Antibody Fv variants against a Flavobacterium T9SS type A sorting domain-containing protein

The starting design was an antibody Fv that lay across several strands and an adjoining loop of its target, a T9SS type A sorting domain-containing protein from Flavobacterium. All structures and binding effects described here were computed, not measured. Numbering is sequential along each chain and follows no antibody scheme.

Target, possibly one domain of the protein: HPEYVGIIWNSFLSNDSFELENTISIYPNPTINNEVYVSTATELKSIVLYNINGQIIQEIKNPSKVNDVYKVSDLPKGFYLMQLATENASTTKKIIVN

Starting design: VH: QVQLQESGPGLVKPSETLSLTCTVSGGSITGDLVFWGWIRQPPGKGLEWIGSIDFGEPPRYNPSLKSRVTISVDTSKNQFSLKMNSMTAADTAVYYCAREDPKPSPSTGRIVGYAFHYWGQGTLVTVSS VL: QSALTQPPSVSGAPGQRVAISCTGSSAYIGPDNYVHWYQQLPRTAPKLLIYGNSNRPSGVPDRFSGSQSGTSASLVITGLQPEDEADYFCQSVDNNTGAYVFGTGTKVTVL

Backbone model:
Amino acid sequence: HPEYVGIIWNSFLSNDSFELENTISIYPNPTINNEVYVSTATELKSIVLYNINGQIIQEIKNPSKVNDVYKVSDLPKGFYLMQLATENASTTKKIIVN
Amino acid sequence: QVQLQESGPGLVKPSETLSLTCTVSGGSITGDLVFWGWIRQPPGKGLEWIGSIDFGEPPRYNPSLKSRVTISVDTSKNQFSLKMNSMTAADTAVYYCAREDPKPSPSTGRIVGYAFHYWGQGTLVTVSS
Amino acid sequence: QSALTQPPSVSGAPGQRVAISCTGSSAYIGPDNYVHWYQQLPRTAPKLLIYGNSNRPSGVPDRFSGSQSGTSASLVITGLQPEDEADYFCQSVDNNTGAYVFGTGTKVTVL
Repeated sequence: HPEYVGIIWNSFLSNDSFELENTISIYPNPTINNEVYVSTATELKSIVLYNINGQIIQEIKNPSKVNDVYKVSDLPKGFYLMQLATENASTTKKIIVN
Repeated sequence: QVQLQESGPGLVKPSETLSLTCTVSGGSITGDLVFWGWIRQPPGKGLEWIGSIDFGEPPRYNPSLKSRVTISVDTSKNQFSLKMNSMTAADTAVYYCAREDPKPSPSTGRIVGYAFHYWGQGTLVTVSS
Repeated sequence: QSALTQPPSVSGAPGQRVAISCTGSSAYIGPDNYVHWYQQLPRTAPKLLIYGNSNRPSGVPDRFSGSQSGTSASLVITGLQPEDEADYFCQSVDNNTGAYVFGTGTKVTVL
């Protein structure tokens, strides 16, 4: 998926991630119930969570949403980066699990 | 471009507390996804991570130093600080502040950890009576 | 003993190739760890040189390359230049504690 990967990389360096970011709401953050919800009308192609070491904790390809909400569960306590990608753009959010 | 500058005393007496401040310019201390860290280097020796912080969150500390280190953020001054208690001659070192950035792989776009991308110039702290 | 061991020094003539090893246990280097490298010129702050085992930040010449295999990482400098005379440090994360750990450092001397 070279085009997809190229888009993810460029989102750290471009305004496209700013526009995607504005369509997405993530809650609760921090969370104490080991889960977060991602609210967006946008169709995500992937959700990837990384710990601070760069290890992938979860990878959800072509995730399913219900009423414009994606559910991400089974999160251990800690700090994570959640990378959310569409066909054209990506954004990354800090997630805190208490 | 983000720039970091350490400030504080260059001389600390044994058993006293070191207090250093890092002033951030060209960017915000509340910048998204980054951490702000302290690293030290005794003269002629290697690098040792002291700890890192993101505002509003508990700091992470090197376990070997954790009992005597406090790192804090002052968002109104765009600064973060290091306090280290009970200084000894072994704590004589150049102290650096740095920003840690998440690094995506150019080929895969996946995060390959955090790296210290921006560094201050460093400030020598000597512990002597 | 340091968790990440590097040779204390390496040397080469201009134009030659030098390699610097960074060796640790599986807690520090392996498939679940990324290794970063820093260059420290005399009397200056360290500079990020290689991240994520093998990636160069913008502005780092392609004569610097990195790799990882097993519990060892390697930094290679080809076409050695006088300005490459510096100290080089690897860095990873201790999987047990989450602490950042720097290697012992290698002085590169250009003859």

Heavy-chain F35, P102, I111 and Y114 covered a hydrophobic patch formed by target Y50, I52, F79 and L81, while heavy-chain L33 lay against target L81 and T92 to K94. Heavy-chain D54 and E57 formed salt bridges with target K94, heavy-chain R110 paired with target E59, and the heavy-chain G109 backbone hydrogen-bonded to target Q83. Light-chain D32, Y34 and V93 met the target loop at N53 to Q55.

The first mutant combined heavy-chain T108P and Y114F in CDR-H3, and predicted affinity fell far below that of the start. T108 had made no steady contact, whereas Y114 had rested on target I52, F79 and L81. Proline restricts the backbone and phenylalanine lacks the tyrosine hydroxyl, but the mutant could not be placed reliably, so neither change could be blamed.

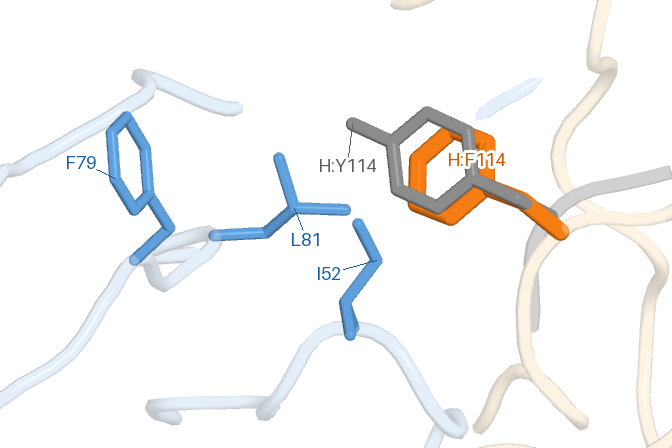
Heavy-chain Y114F, with the old side chain in gray, the new one in orange, and target I52, F79 and L81 in blue. Dashes in these pictures mark polar contacts in a single prediction; some don't hold up in repeat predictions, and the text doesn't count them.

Heavy-chain T108G with I111L scored below the starting design. I111 had sat against target Y50 and L81. Leucine moves the side-chain branch point and glycine can loosen a loop, although the modelled complex was too uncertain to show either effect.

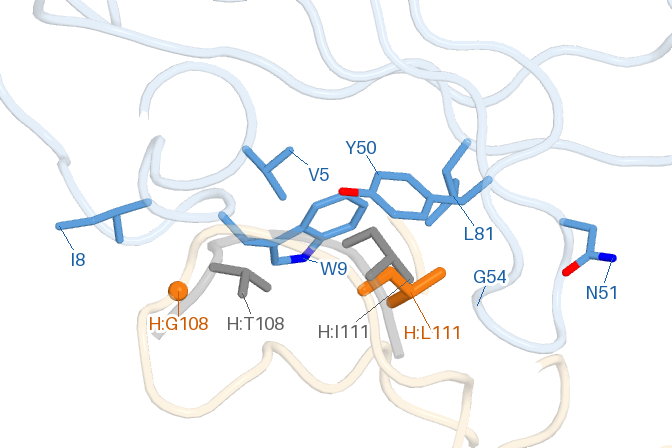
Heavy-chain I111L and T108G, with target residues including W9, Y50 and L81.

With heavy-chain R110Y, I111Y and G113S, computed binding went down sharply. The edits removed the charge that had paired with target E59 and added bulk beside target Y50, L81 and I52 to G54. Crowding was plausible, but no dependable binding geometry emerged.

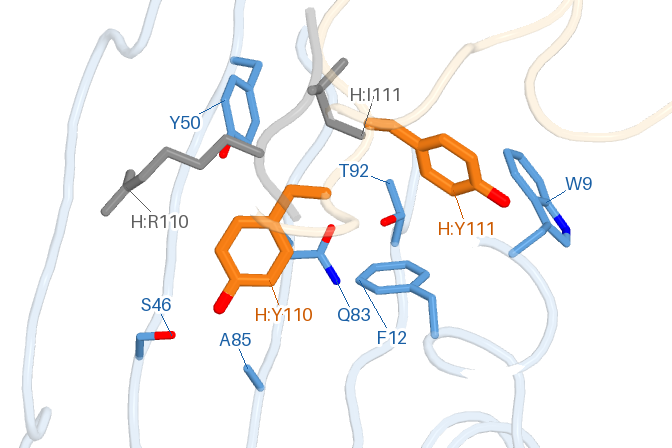
Heavy-chain R110Y and I111Y, with target residues including Y50, Q83 and T92.

Heavy-chain F55Y and P58Y, both in CDR-H2, raised predicted affinity greatly. Neither original residue had touched the target steadily. Y55 still did not, but Y58 reached target P30, F79 and I96, suggesting that its ring usefully extended the hydrophobic interface. The backbones of heavy-chain D32 and V34 also gained hydrogen bonds to target K94, and heavy-chain D32 no longer lay near the like-charged target E21. The two edits were not tested separately, and both entered the running best.

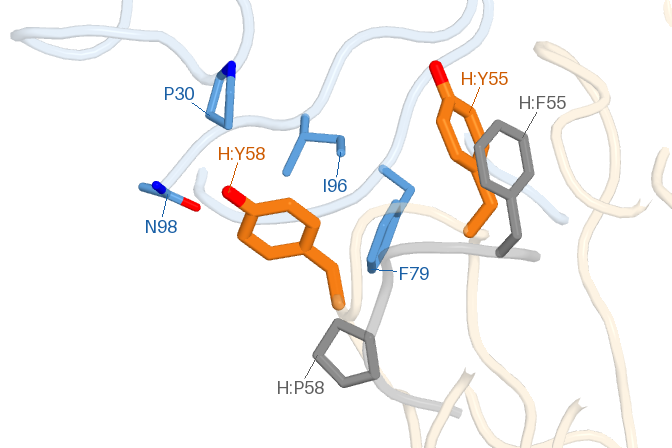
Heavy-chain P58Y and F55Y, with target P30, F79, I96 and N98.

A mutant carrying heavy-chain L33N and light-chain Y34K and Y100L was predicted to bind far more weakly than the running best. N33 hydrogen-bonded to the backbone of target T92 and K94, where leucine had packed, while heavy-chain D32 lost its bond to target K94. The light-chain replacements gave up the tyrosines' contacts with target G54 and I52. The new polar contacts apparently could not offset these losses.

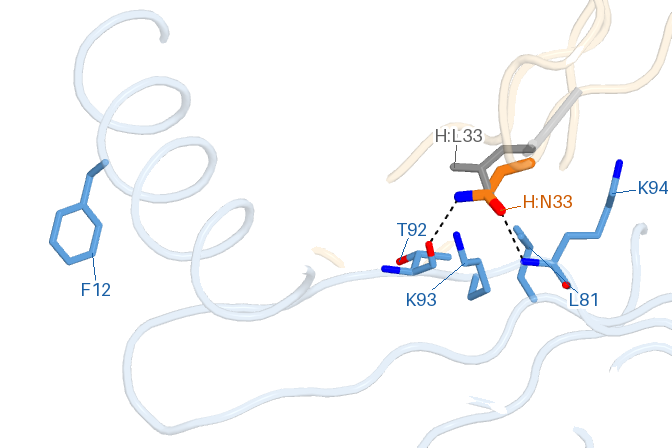
Heavy-chain L33N, with target F12, L81 and T92 to K94.

Heavy-chain I111V together with light-chain Y100E was expected to hurt. Valine kept the contacts with target Y50 and L81 using one carbon fewer, and glutamate only grazed target I52, where tyrosine had packed. Thinner nonpolar cover may have been the cost, even though heavy-chain R60 and light-chain V93 gained contact with target I52.

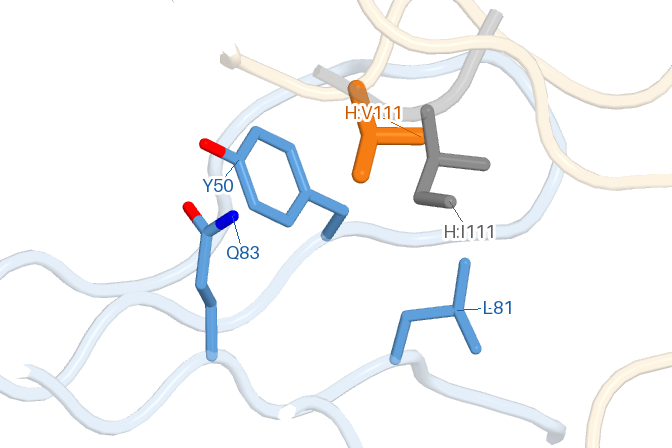
Heavy-chain I111V, with target Y50, L81 and Q83.

After heavy-chain R110T and light-chain Y34D and Y100F, predicted affinity fell steeply. The short, neutral threonine lost the salt bridge to target E59 and most of the contact with target Y50. The light-chain positions let go of target G54 and I52, and the bond from heavy-chain G109 to target Q83 disappeared. Any of these losses could have contributed.

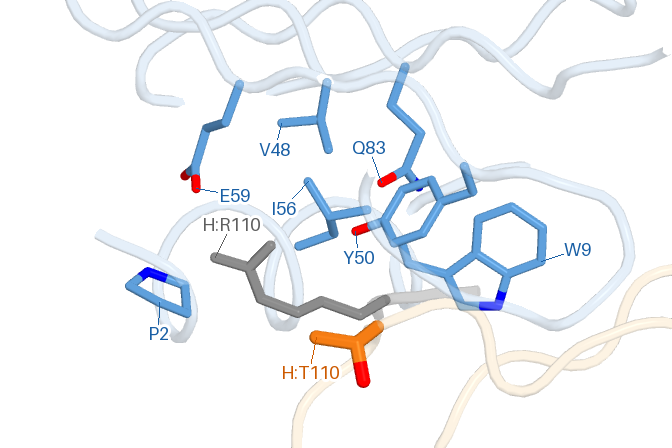
Heavy-chain R110T, with target residues including Y50, I56, E59 and Q83.

Heavy-chain G31D and D54E with light-chain V93A scored above the running best. E54 kept the salt bridge to target K94 and added packing against target F79 and K94, plausibly through its extra methylene. D31 stayed clear of the target, and A93 met target N53 as valine had. Heavy-chain F35 gained contact with target I52, and heavy-chain Y58 with target G78 and the F79 backbone, although two backbone bonds to target K94 were lost. All three edits were carried forward.

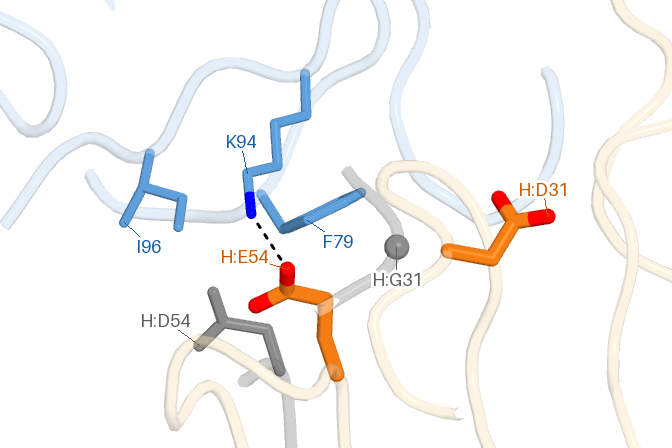
Heavy-chain D54E and G31D, with target F79, K94 and I96.

Heavy-chain T108Y alone lowered computed binding. Threonine had made no steady contact, and tyrosine merely brushed target I7. The Fv shifted, taking heavy-chain E54 off target F79 and costing heavy-chain Y58 its contacts with target G78 and the F79 backbone. This rearrangement seemed to outweigh the packing gained elsewhere.

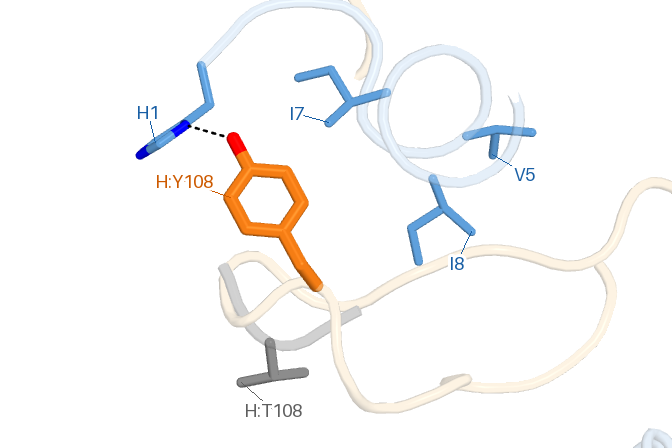
Heavy-chain T108Y, with target H1, V5, I7 and I8.

Heavy-chain P104L with light-chain Y34R and N95E left predicted affinity essentially unchanged. L104 came just within reach of target Q83, R34 touched target G54 more lightly than tyrosine had, and E95 lost a hydrogen bond to target Q55. Either these contacts mattered little or their effects cancelled. The edits were not kept.

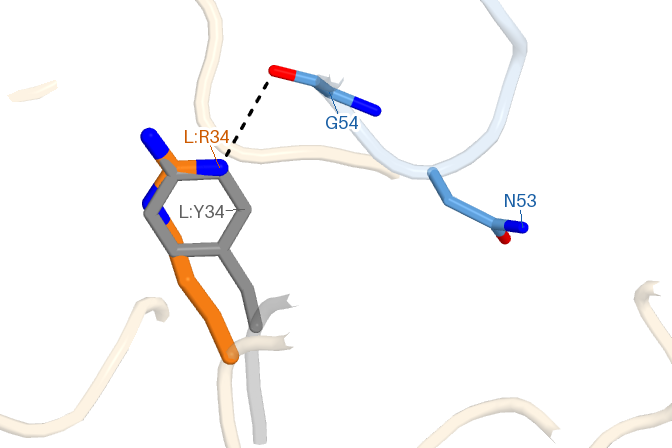
Light-chain Y34R, with target N53 and G54.

With heavy-chain P104Q on its own, computed binding went up. Proline had no steady contact in the running best, and glutamine only skimmed target Q83, so the contacts did not explain the gain. Releasing the proline's constraint on CDR-H3 was possible, though leucine there, alongside other edits, had brought no net benefit. Q104 joined the running best.

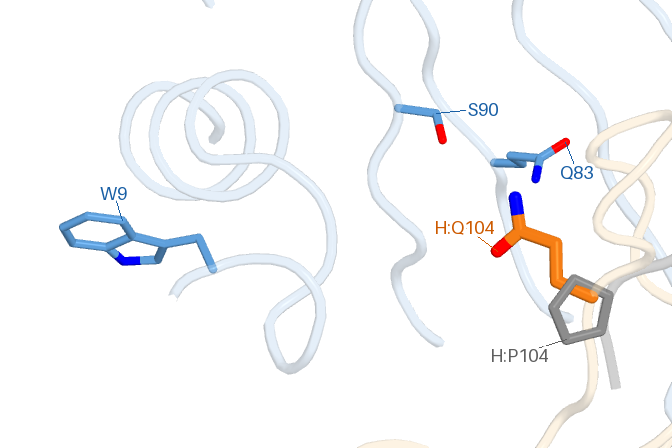
Heavy-chain P104Q, with target W9, Q83 and S90.

The mutant with heavy-chain L33F, G109P and R110Q scored far below the running best. F33 kept leucine's contacts and added target L81, while P109 retained the backbone bond to target Q83 and reached target W9. Q110 engaged target Y50 and the G54 backbone, whereas arginine by then made only glancing contact. These added contacts left the decline unexplained.

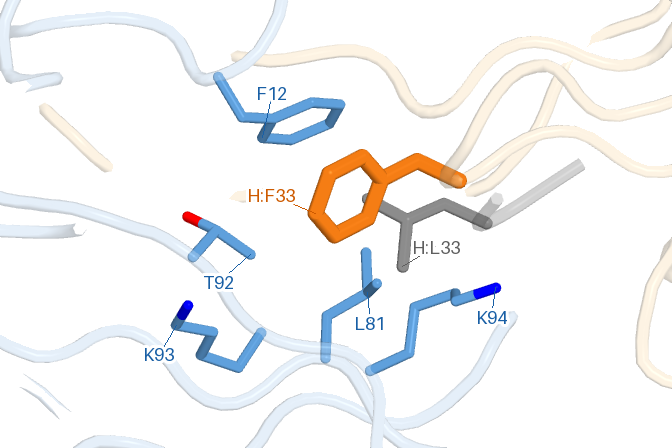
Heavy-chain L33F, with target F12, L81 and T92 to K94.

Heavy-chain E54I and Y114F with the light-chain reversion A93V gave a design predicted to bind more weakly. Isoleucine still met target F79 but lost both the packing and the salt bridge with target K94. F114 kept target I52 and L81 and added F79, and V93 remained on target N53. The missing charge pair was the likeliest cause, though it was not isolated.

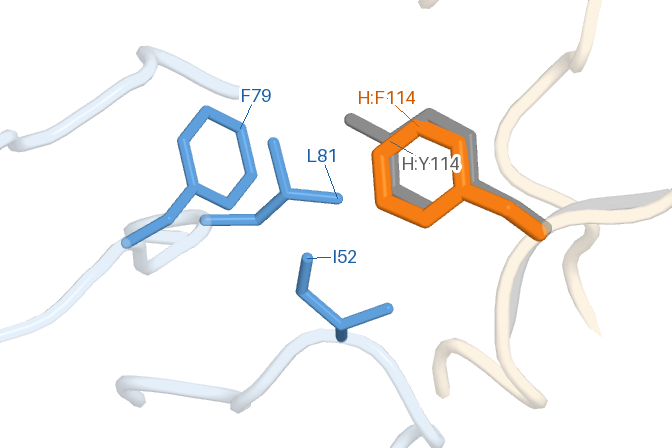
Heavy-chain Y114F, with target I52, F79 and L81.

Heavy-chain D32N made no appreciable difference to computed binding and was not retained. A faint contact with target K94 became an equally faint one with target T92, suggesting that this CDR-H1 charge contributed little.

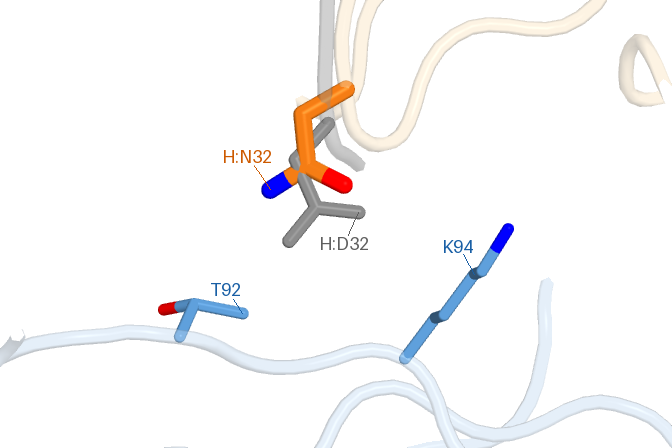
Heavy-chain D32N, with target T92 and K94.

When heavy-chain F35M, E57Y and I111Q were combined, predicted affinity fell by a wide margin. M35 kept target I52 but lost F79. Y57, replacing a glutamate that no longer made steady contact, reached target G78, F79 and I96, while heavy-chain Y58 lost the first two, as though the rings competed. Q111 stayed on target Y50 and L81, but its polar amide probably suited that surface poorly.

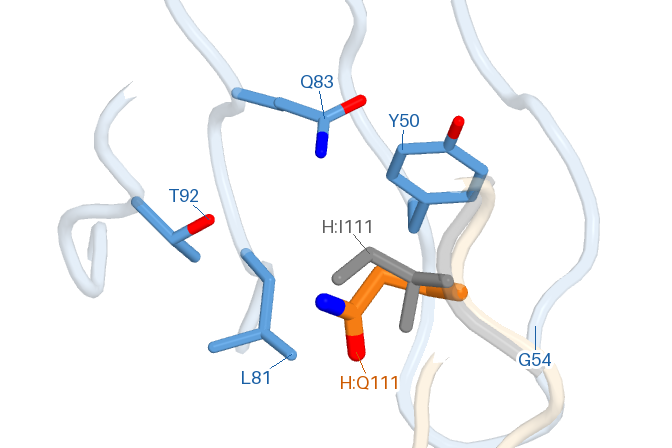
Heavy-chain I111Q, with target Y50, G54, L81, Q83 and T92.

Heavy-chain L33Y and Y58L with light-chain Y100L were expected to hurt severely. Y33 spread onto target G6, W9 and L81 and bonded to the target K94 backbone. However, L58 lost the ring's hold on target G78 and F79, L100 lost a marginal contact, and heavy-chain E54 stopped packing against target K94. The result was consistent with a need for an aromatic residue at heavy-chain 58, without proving it.

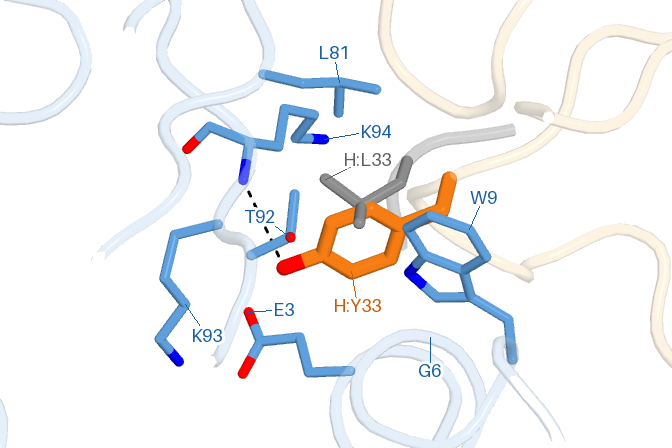
Heavy-chain L33Y, with target residues including G6, W9, L81 and K94.

The single edit heavy-chain I111P sent computed binding far down. Proline retained target Y50 but no longer reached L81, and new contacts from heavy-chain R110 to target G54 and I56 did not compensate. Isoleucine probably served to span the two hydrophobic residues, although proline may also have distorted the loop.

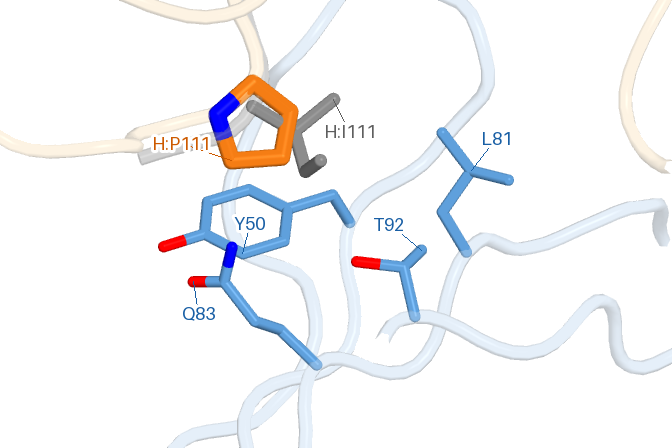
Heavy-chain I111P, with target Y50, L81, Q83 and T92.

Heavy-chain R60I and I111L with light-chain D94R scored below the running best. The shorter I60 barely reached target I52, on which arginine had rested. L111 kept target Y50 and L81 and added G54, while R94 remained at the fringe of target N53. Lost packing, altered branching or the charge reversal could each have been responsible.

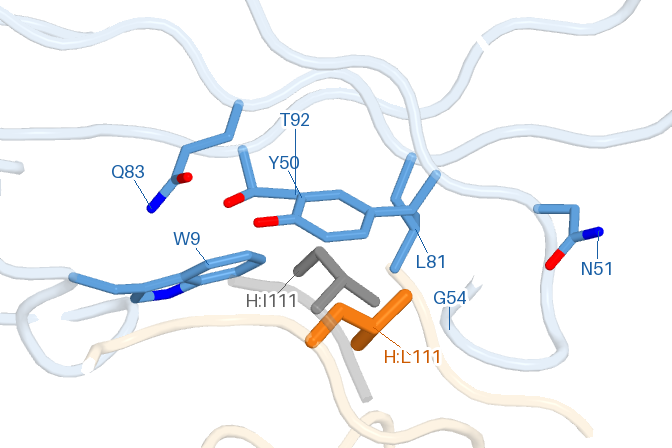
Heavy-chain I111L, with target residues including Y50, G54 and L81.

The best design overall carried heavy-chain G31D, D54E, F55Y, P58Y and P104Q and light-chain V93A. It was predicted to bind far more tightly than the start, and its interface was modelled with confidence.

Final design: VH: QVQLQESGPGLVKPSETLSLTCTVSGGSITDDLVFWGWIRQPPGKGLEWIGSIEYGEYPRYNPSLKSRVTISVDTSKNQFSLKMNSMTAADTAVYYCAREDPKQSPSTGRIVGYAFHYWGQGTLVTVSS VL: QSALTQPPSVSGAPGQRVAISCTGSSAYIGPDNYVHWYQQLPRTAPKLLIYGNSNRPSGVPDRFSGSQSGTSASLVITGLQPEDEADYFCQSADNNTGAYVFGTGTKVTVL

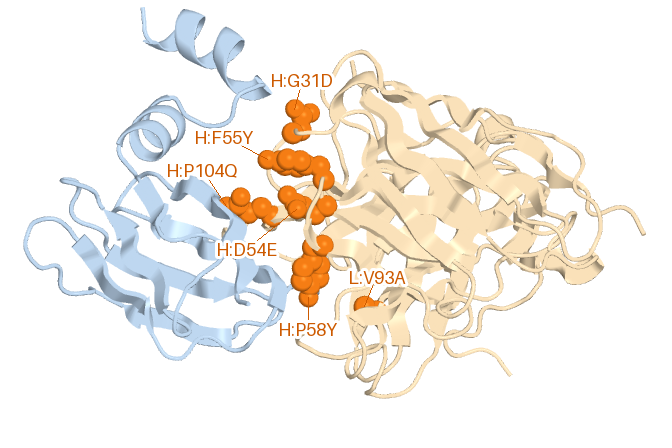
The final complex, with the target in pale blue, the binder in pale orange and side chains that differ from the start as orange spheres.

Taken together, the predictions favored close nonpolar cover of target Y50, I52, F79 and L81. Heavy-chain 111 did best as isoleucine, with aromatic residues at heavy-chain 35, 58 and 114 and the long arginine at heavy-chain 60 completing the cover. Beside that patch, they favored leucine at heavy-chain 33 along target T92 to K94, and glutamate at heavy-chain 54 to pair with target K94 while reaching F79. The best design also kept the heavy-chain G109 backbone on target Q83, glutamine at heavy-chain 104, and light-chain Y34, A93 and N95 on the target loop.

The clearest things to avoid were proline at heavy-chain 111 and tyrosine at heavy-chain 108, each tested alone. Combined edits argued, less certainly, against removing the acid at heavy-chain 54 or the ring at heavy-chain 58, and against replacing heavy-chain L33, R110 or I111 or light-chain Y100. Larger side chains that added contacts did not reliably raise predicted affinity.